User: A tyrosine on one of the target's helices sits amid the site this 72-residue minibinder covers. The target is a carboxymuconolactone decarboxylase-like domain-containing protein from a Spirochaetota bacterium.

Target sequence: MISFTTYTQETAPEDSREILSKVLETMKFIPNLLGKMAESPATLQAYLSLSELLKTSSFTPAQQQIILLVISLENGCTYCVPVHSRGAKYANVTDETIDALRQGQRLQDAKLEGLRQFVQAVVRDRGMLKEDQLQAFIDIGYSKANVLEVILAVAMKTISNYANHILHTELDSAMQPYKWER

Starting binder: GDAELDAELERLEREDRKLQSRLFSLREQFGNKENAGEADDETREAFREAMEDVERRIRRVERKIRAVRARQ

A model of the two together, with the target as the first chain:
Amino acid sequence: MISFTTYTQETAPEDSREILSKVLETMKFIPNLLGKMAESPATLQAYLSLSELLKTSSFTPAQQQIILLVISLENGCTYCVPVHSRGAKYANVTDETIDALRQGQRLQDAKLEGLRQFVQAVVRDRGMLKEDQLQAFIDIGYSKANVLEVILAVAMKTISNYANHILHTELDSAMQPYKWER
Amino acid sequence: GDAELDAELERLEREDRKLQSRLFSLREQFGNKENAGEADDETREAFREAMEDVERRIRRVERKIRAVRARQ
Repeated sequence: MISFTTYTQETAPEDSREILSKVLETMKFIPNLLGKMAESPATLQAYLSLSELLKTSSFTPAQQQIILLVISLENGCTYCVPVHSRGAKYANVTDETIDALRQGQRLQDAKLEGLRQFVQAVVRDRGMLKEDQLQAFIDIGYSKANVLEVILAVAMKTISNYANHILHTELDSAMQPYKWER
Repeated sequence: GDAELDAELERLEREDRKLQSRLFSLREQFGNKENAGEADDETREAFREAMEDVERRIRRVERKIRAVRARQ
């Protein structure tokens, strides 16, 4: 099996070192995924840039984390589901909602359930939605900008979910309480 | 339909999103310090106070949002 190094700020390719140094300063550790992405400075920078841009969207933090969690569940990413479960908890998403998502169940809040369905459809059907799916998302109160912002989140999680599958990224110890298996 | 009520609701919803984002950021920062073993008692108290202040502001904004919606 081909293996991919989990780099540190001192061992990474030159153009990744400052990026990882800033991650270490901010997070106090380097997540295993970012250590592996450092093999490609362009990939590492693209992922972090998309993450920052999503934070500027018109979704609330709770909605942002639910979107990222739904994408990661649909893609079966055992690394990212724990990360976004914790993020959802920090964003005041209820344990009931997080558990329902992780078990593949419908949500009781109608607006959040509409978000879940739309995001799942976008990922599952690669954006080739039926007209009534798009209409339902708008009708329940989301905007046209929200449609594009879901796509932004899908792009971001495609990088991380696919990387974790191919690279066999090990779950960080800090995320063990949120461990999830397909 | 009152245009003034619609504009007030929009302002309140923007303020609510900003406060929610700040609370999320505080929780993330605190979690990172805890994971690193850098959260002494003084640090925990400072974060607790900051998070409680933001939570009070959120409750106030959400009450105003409910009041505006009830008048629509």

How do they meet?

Advisor: All structures and binding outcomes here are computed predictions, not measurements. The tyrosine is the target's Tyr90, and the binder approaches it with its first helix. Binder Phe24 rests against it and neighboring residues, while binder Arg27 hydrogen-bonds to its backbone. Binder Arg17 and Gln20 meet the loop and helix around target Thr60, and binder residues 32 to 38 lie near target Met27 and Lys28.

User: Is the variant with R27V, N32I and A36V predicted to be a stronger binder?

Advisor: No, much weaker, with no reliable bound structure. Binder Arg27 lies against target Tyr90 and hydrogen-bonds to its backbone and to Asn92, bonds a valine side chain cannot make. That may explain the loss, but the other mutations also alter residues touching target Met27 and Lys28.

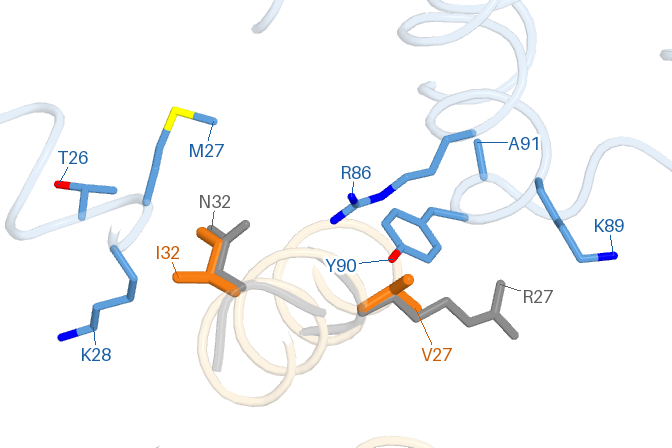
R27V and N32I overlaid on the earlier pose near target Met27 and Tyr90, with old side chains gray, new ones orange and target residues blue. Here and below, any dashes link polar atoms that lie close in one sampled model; some don't hold up in repeat predictions, and the text doesn't count them.

User: Say we put R17Q and E28M into the binder. Gain, loss, or no real change?

Advisor: A large predicted loss, and the binder finds no convincing placement. Glutamine shortens and neutralizes binder Arg17, which rests on target Ser58 and Thr60. Binder Glu28 only grazes target Tyr90. Either mutation could be responsible.

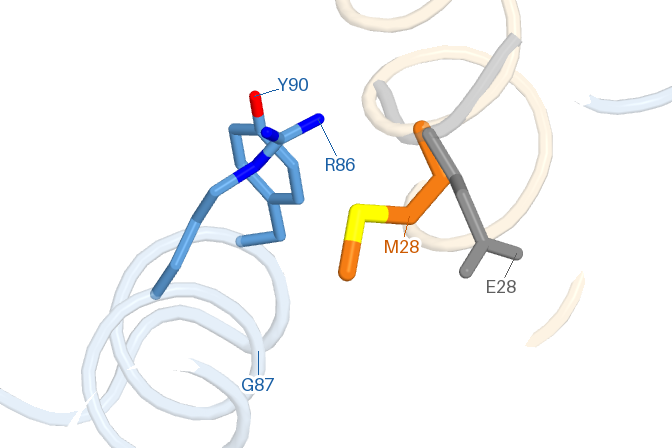
E28M overlaid on the earlier pose near target Arg86, Gly87 and Tyr90.

User: Would Q20K, R27I and A36F together count as affinity-maturing?

Advisor: No, they sharply erode predicted affinity and leave the pose uncertain. Isoleucine cannot supply binder Arg27's hydrogen bonds. Lysine also brings a charge beside target Pro61, and phenylalanine adds bulk where a small alanine meets target Lys28, so the cause remains open.

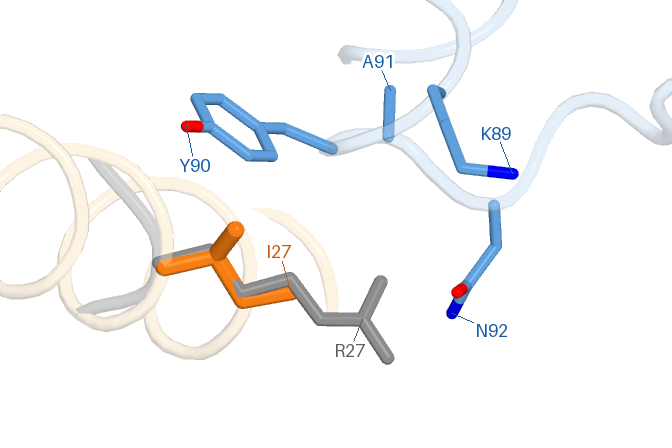
R27I overlaid on the earlier pose near target Tyr90 and Asn92.

User: Tag the L23K, F24H, R27H variant: better, worse or tie.

Advisor: Far worse in the prediction, with no dependable complex. Binder Phe24 fits among target Pro61, Gln65, Gly87, Tyr90 and Ala91, a largely nonpolar patch that probably suits histidine less. Histidine also lacks Arg27's reach, while binder Leu23 has only a glancing contact with target Asn92 to lose.

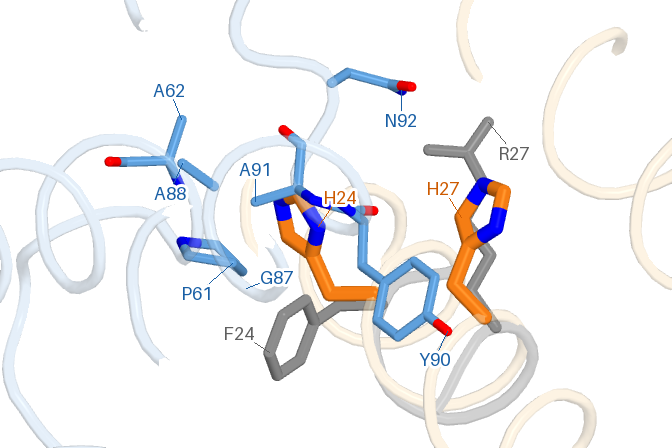
F24H and R27H overlaid on the earlier pose near target Pro61, Tyr90 and Asn92.

User: Is the S25D variant expected to bind more strongly?

Advisor: Yes, stronger, and it becomes the working design. Neither serine nor aspartate at this first-helix position steadily touches the target. Elsewhere, binder Asn32 gains a hydrogen bond to target Arg86, and binder Glu38 stops packing against target Lys28 but keeps their salt bridge. The benefit seems indirect, and the contacts do not settle its source.

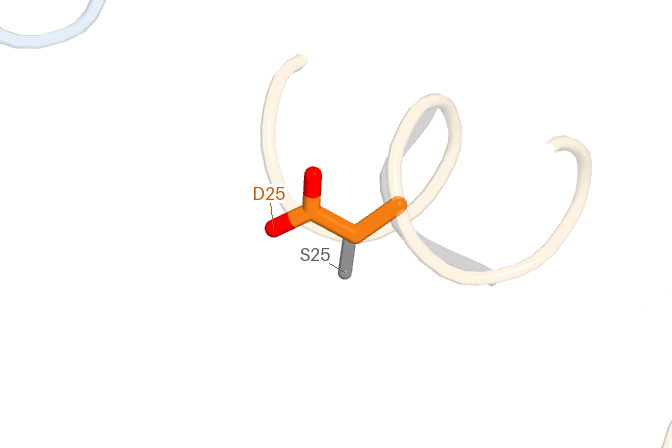
S25D, with no target residue close enough to be drawn.

User: Suppose the working design takes L23F and E38A. Gain, loss, or no real change?

Advisor: A large modelled loss, without a trustworthy pose. Alanine removes the charge that lets binder Glu38, in a loop, pair with target Lys28. Phenylalanine enlarges a side chain that just brushes target Asn92. Lost attraction and crowding are both possible.

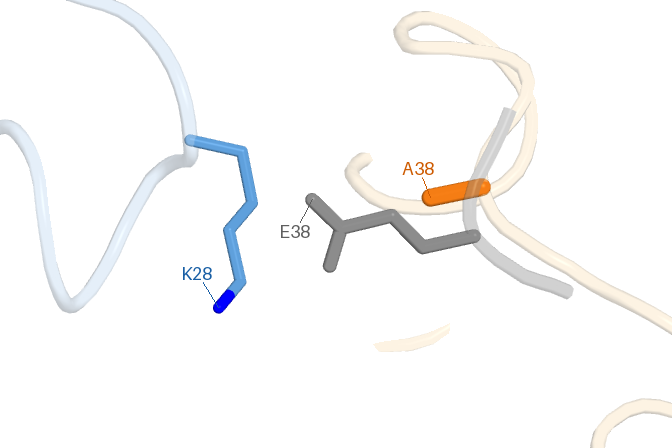
E38A overlaid on the earlier pose beside target Lys28.

User: Would R17F, F24W and K33R mature affinity?

Advisor: No, predicted affinity drops steeply, and no clear binding arrangement emerges. Tryptophan may be too large for binder Phe24's place between target Pro61 and Tyr90. However, this step also replaces binder Arg17 with a rigid ring and retains a positive charge at 33, near target Lys28.

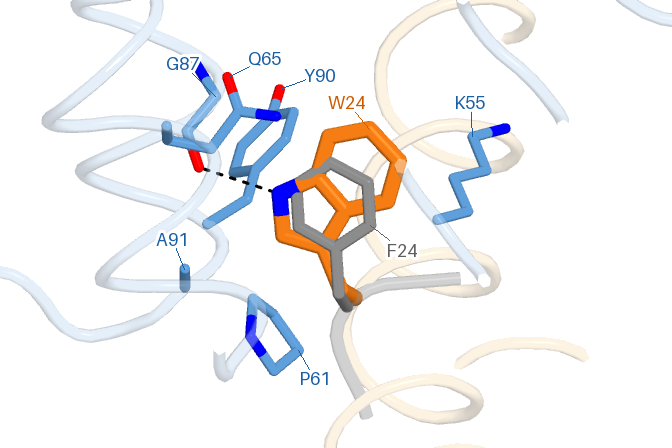
F24W among target Pro61, Gln65, Gly87, Tyr90 and Ala91.

User: Better, worse or tie for R17E?

Advisor: Much worse, as computed. Binder Arg17 packs against target Ser58 and Thr60, whereas glutamate only skims Ser58. A new contact between binder Asn35 and target Ala174 does not compensate. This mutation stands alone, so the position matters, probably through arginine's length, its charge or both.

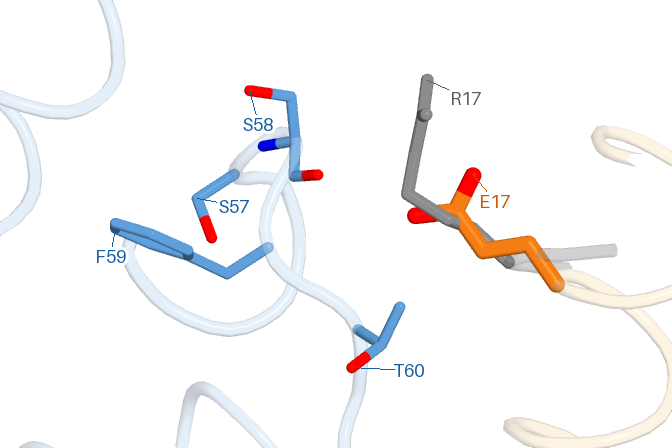
R17E beside the target stretch from Ser57 to Thr60.

User: Does G31L give a stronger predicted binder?

Advisor: No, a far weaker one that cannot be placed with confidence. Binder Gly31 lightly touches target Tyr90 despite having no side chain. The likely reading is that the helix passes too close there to accommodate leucine.

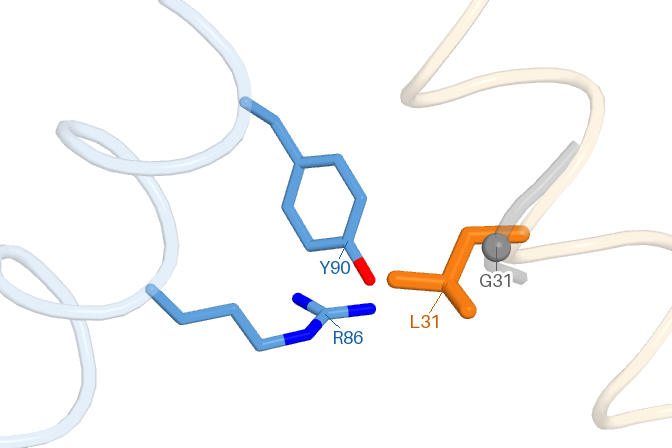
G31L near target Arg86 and Tyr90.

User: Say we introduce R27M and A36R. Gain, loss, or no real change?

Advisor: A heavy predicted loss, with the bound geometry unresolved. Methionine keeps much of binder Arg27's length but lacks the donors for its bonds to target Tyr90 and Asn92. Arginine at 36 also sets a positive charge beside target Lys28, so both are suspects.

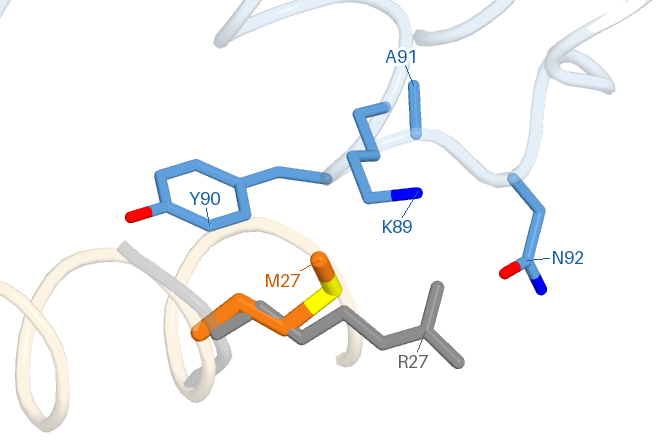
R27M overlaid on the earlier pose near target Tyr90 and Asn92.

User: Would E28K with N32Y be an affinity-maturing change?

Advisor: Yes, predicted affinity improves, and both join the working design. Binder Tyr32 keeps asparagine's contact with target Met27 but loses the hydrogen bond to Arg86. Binder Lys28 lies against target Tyr90, as the glutamate does by this stage, and brings a like charge near Lys55. An aromatic ring against methionine could outweigh these costs, but the contacts do not clearly explain the gain or assign it to either mutation.

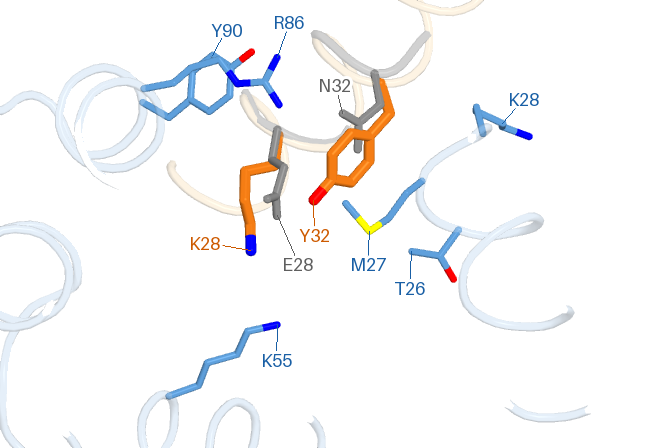
N32Y and E28K near target Thr26, Met27, Lys55, Arg86 and Tyr90.

User: Tag the S21T, N35D, R71K variant: better, worse or tie.

Advisor: Better, by prediction, and all three are carried forward. Binder Asn35 only grazes target Arg86 and Ala174, whereas Asp35 forms a salt bridge with the first and packs against the second. Binder Asp25 now pairs with target Lys55, though binder Glu38 loses its bridge to target Lys28. Thr21, like the serine, hardly meets target Pro61, and position 71 on the second helix has no steady target contact. The new charge pairs plausibly help, but no mutation is isolated.

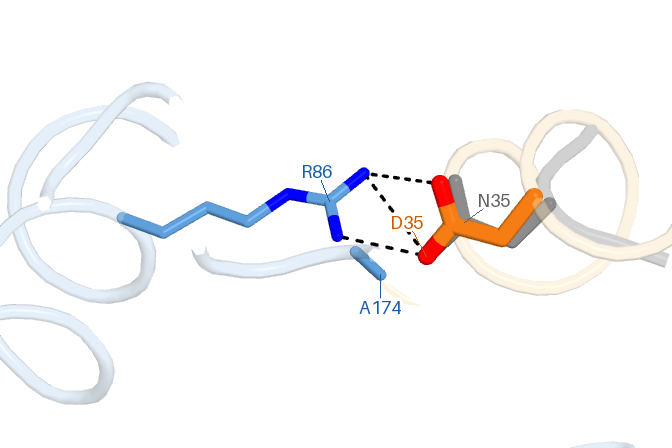
N35D beside target Arg86 and Ala174.

User: Is the variant with T21I, R27S and K28R predicted to be stronger?

Advisor: No, much weaker. Binder Ser27 still touches target Tyr90 but loses both of arginine's hydrogen bonds, and binder Asp25 parts from target Lys55. Binder Arg28 makes the same contacts as lysine. Ile21 packs more closely on target Pro61 and Glu38 regains its salt bridge, yet neither is enough. The missing polar bonds are the likeliest cause.

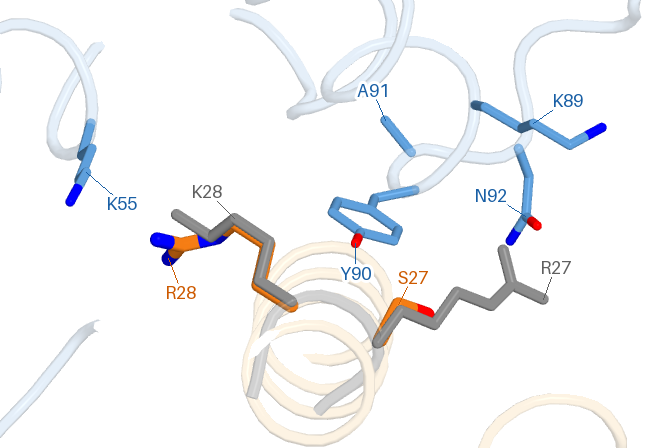
R27S and K28R near target Lys55, Tyr90 and Asn92.

User: Say the binder receives L23Q, F24L and K28G. Gain, loss, or no real change?

Advisor: A large expected loss, with no credible pose. Leucine keeps binder position 24 hydrophobic but lacks the broad ring that spans target Pro61 to Tyr90. Glycine removes binder Lys28's packing on Tyr90 and may loosen the helix, while glutamine makes peripheral position 23 polar. Their effects cannot be separated.

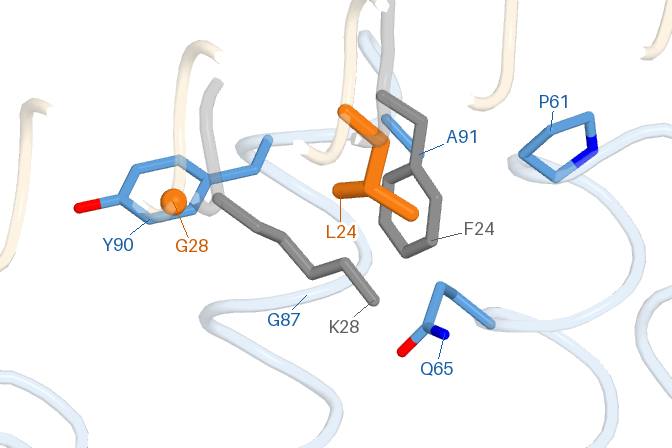
F24L and K28G overlaid on the earlier pose near target Pro61 and Tyr90.

User: Would R17Y, D25E and Y32M mature affinity?

Advisor: No, predicted affinity falls sharply. Binder Tyr17 keeps target Thr60 and hydrogen-bonds to the backbone of Ser57, but gives up Ser58. Binder Glu25 loses aspartate's bridge to target Lys55 despite having the same charge. Binder Met32 touches only target Met27, where tyrosine now also covers Thr26, and binder Gln20 leaves target Pro61. These losses together probably outweigh the new bond.

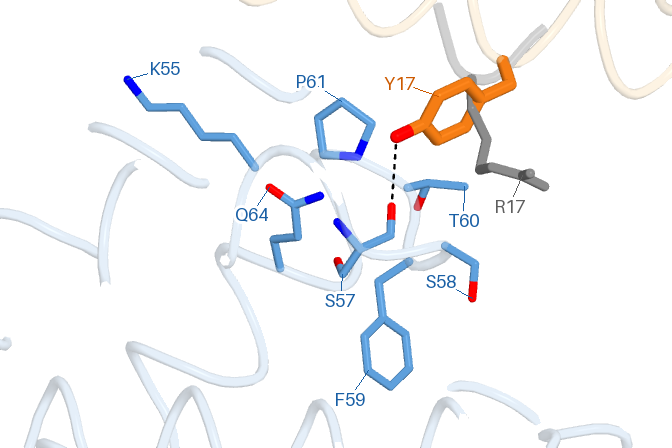
R17Y near target Ser57, Ser58 and Thr60.

User: Which design is best overall?

Advisor: The working design carrying S21T, S25D, E28K, N32Y, N35D and R71K. It is predicted to bind far better than the start, with a confidently modelled interface.

Final sequence: GDAELDAELERLEREDRKLQTRLFDLRKQFGYKEDAGEADDETREAFREAMEDVERRIRRVERKIRAVRAKQ

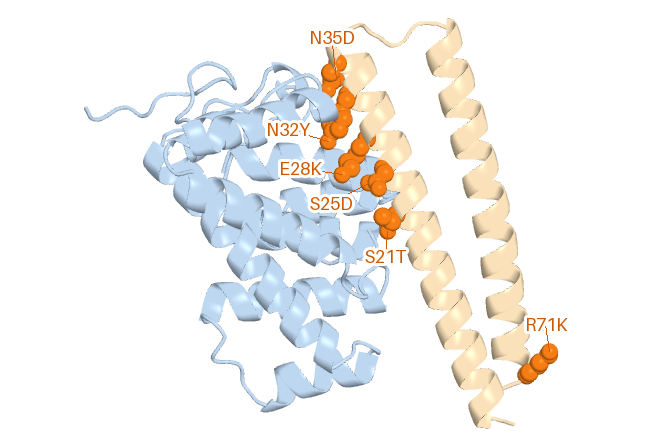
The final complex, with the target pale blue, the binder pale orange and side chains that differ from the start as orange spheres.

User: What does this target want from a binder?

Advisor: The predictions favor a helix that fits closely around target Tyr90, with binder Phe24 covering the patch between it and Pro61, and binder Arg27 bonding to its backbone and to Asn92. Every replacement of these two fares badly, though always alongside other mutations. Single mutations give firmer support for keeping binder Arg17 against target Ser58 and Thr60, and for leaving binder position 31 small.

Around that core, they favor aspartates at binder positions 25 and 35, facing target Lys55 and Arg86. Tyrosine at 32, over target Thr26 and Met27, is favored in combination with lysine at 28, against Tyr90. Binder Gln20 and Ala36 add packing on target Pro61 and Lys28, while Glu38's salt bridge appears dispensable.

They argue against an acid at binder position 17, bulk at 31 and, less certainly, resizing the ring at 24 or removing the long hydrogen-bond donor at 27.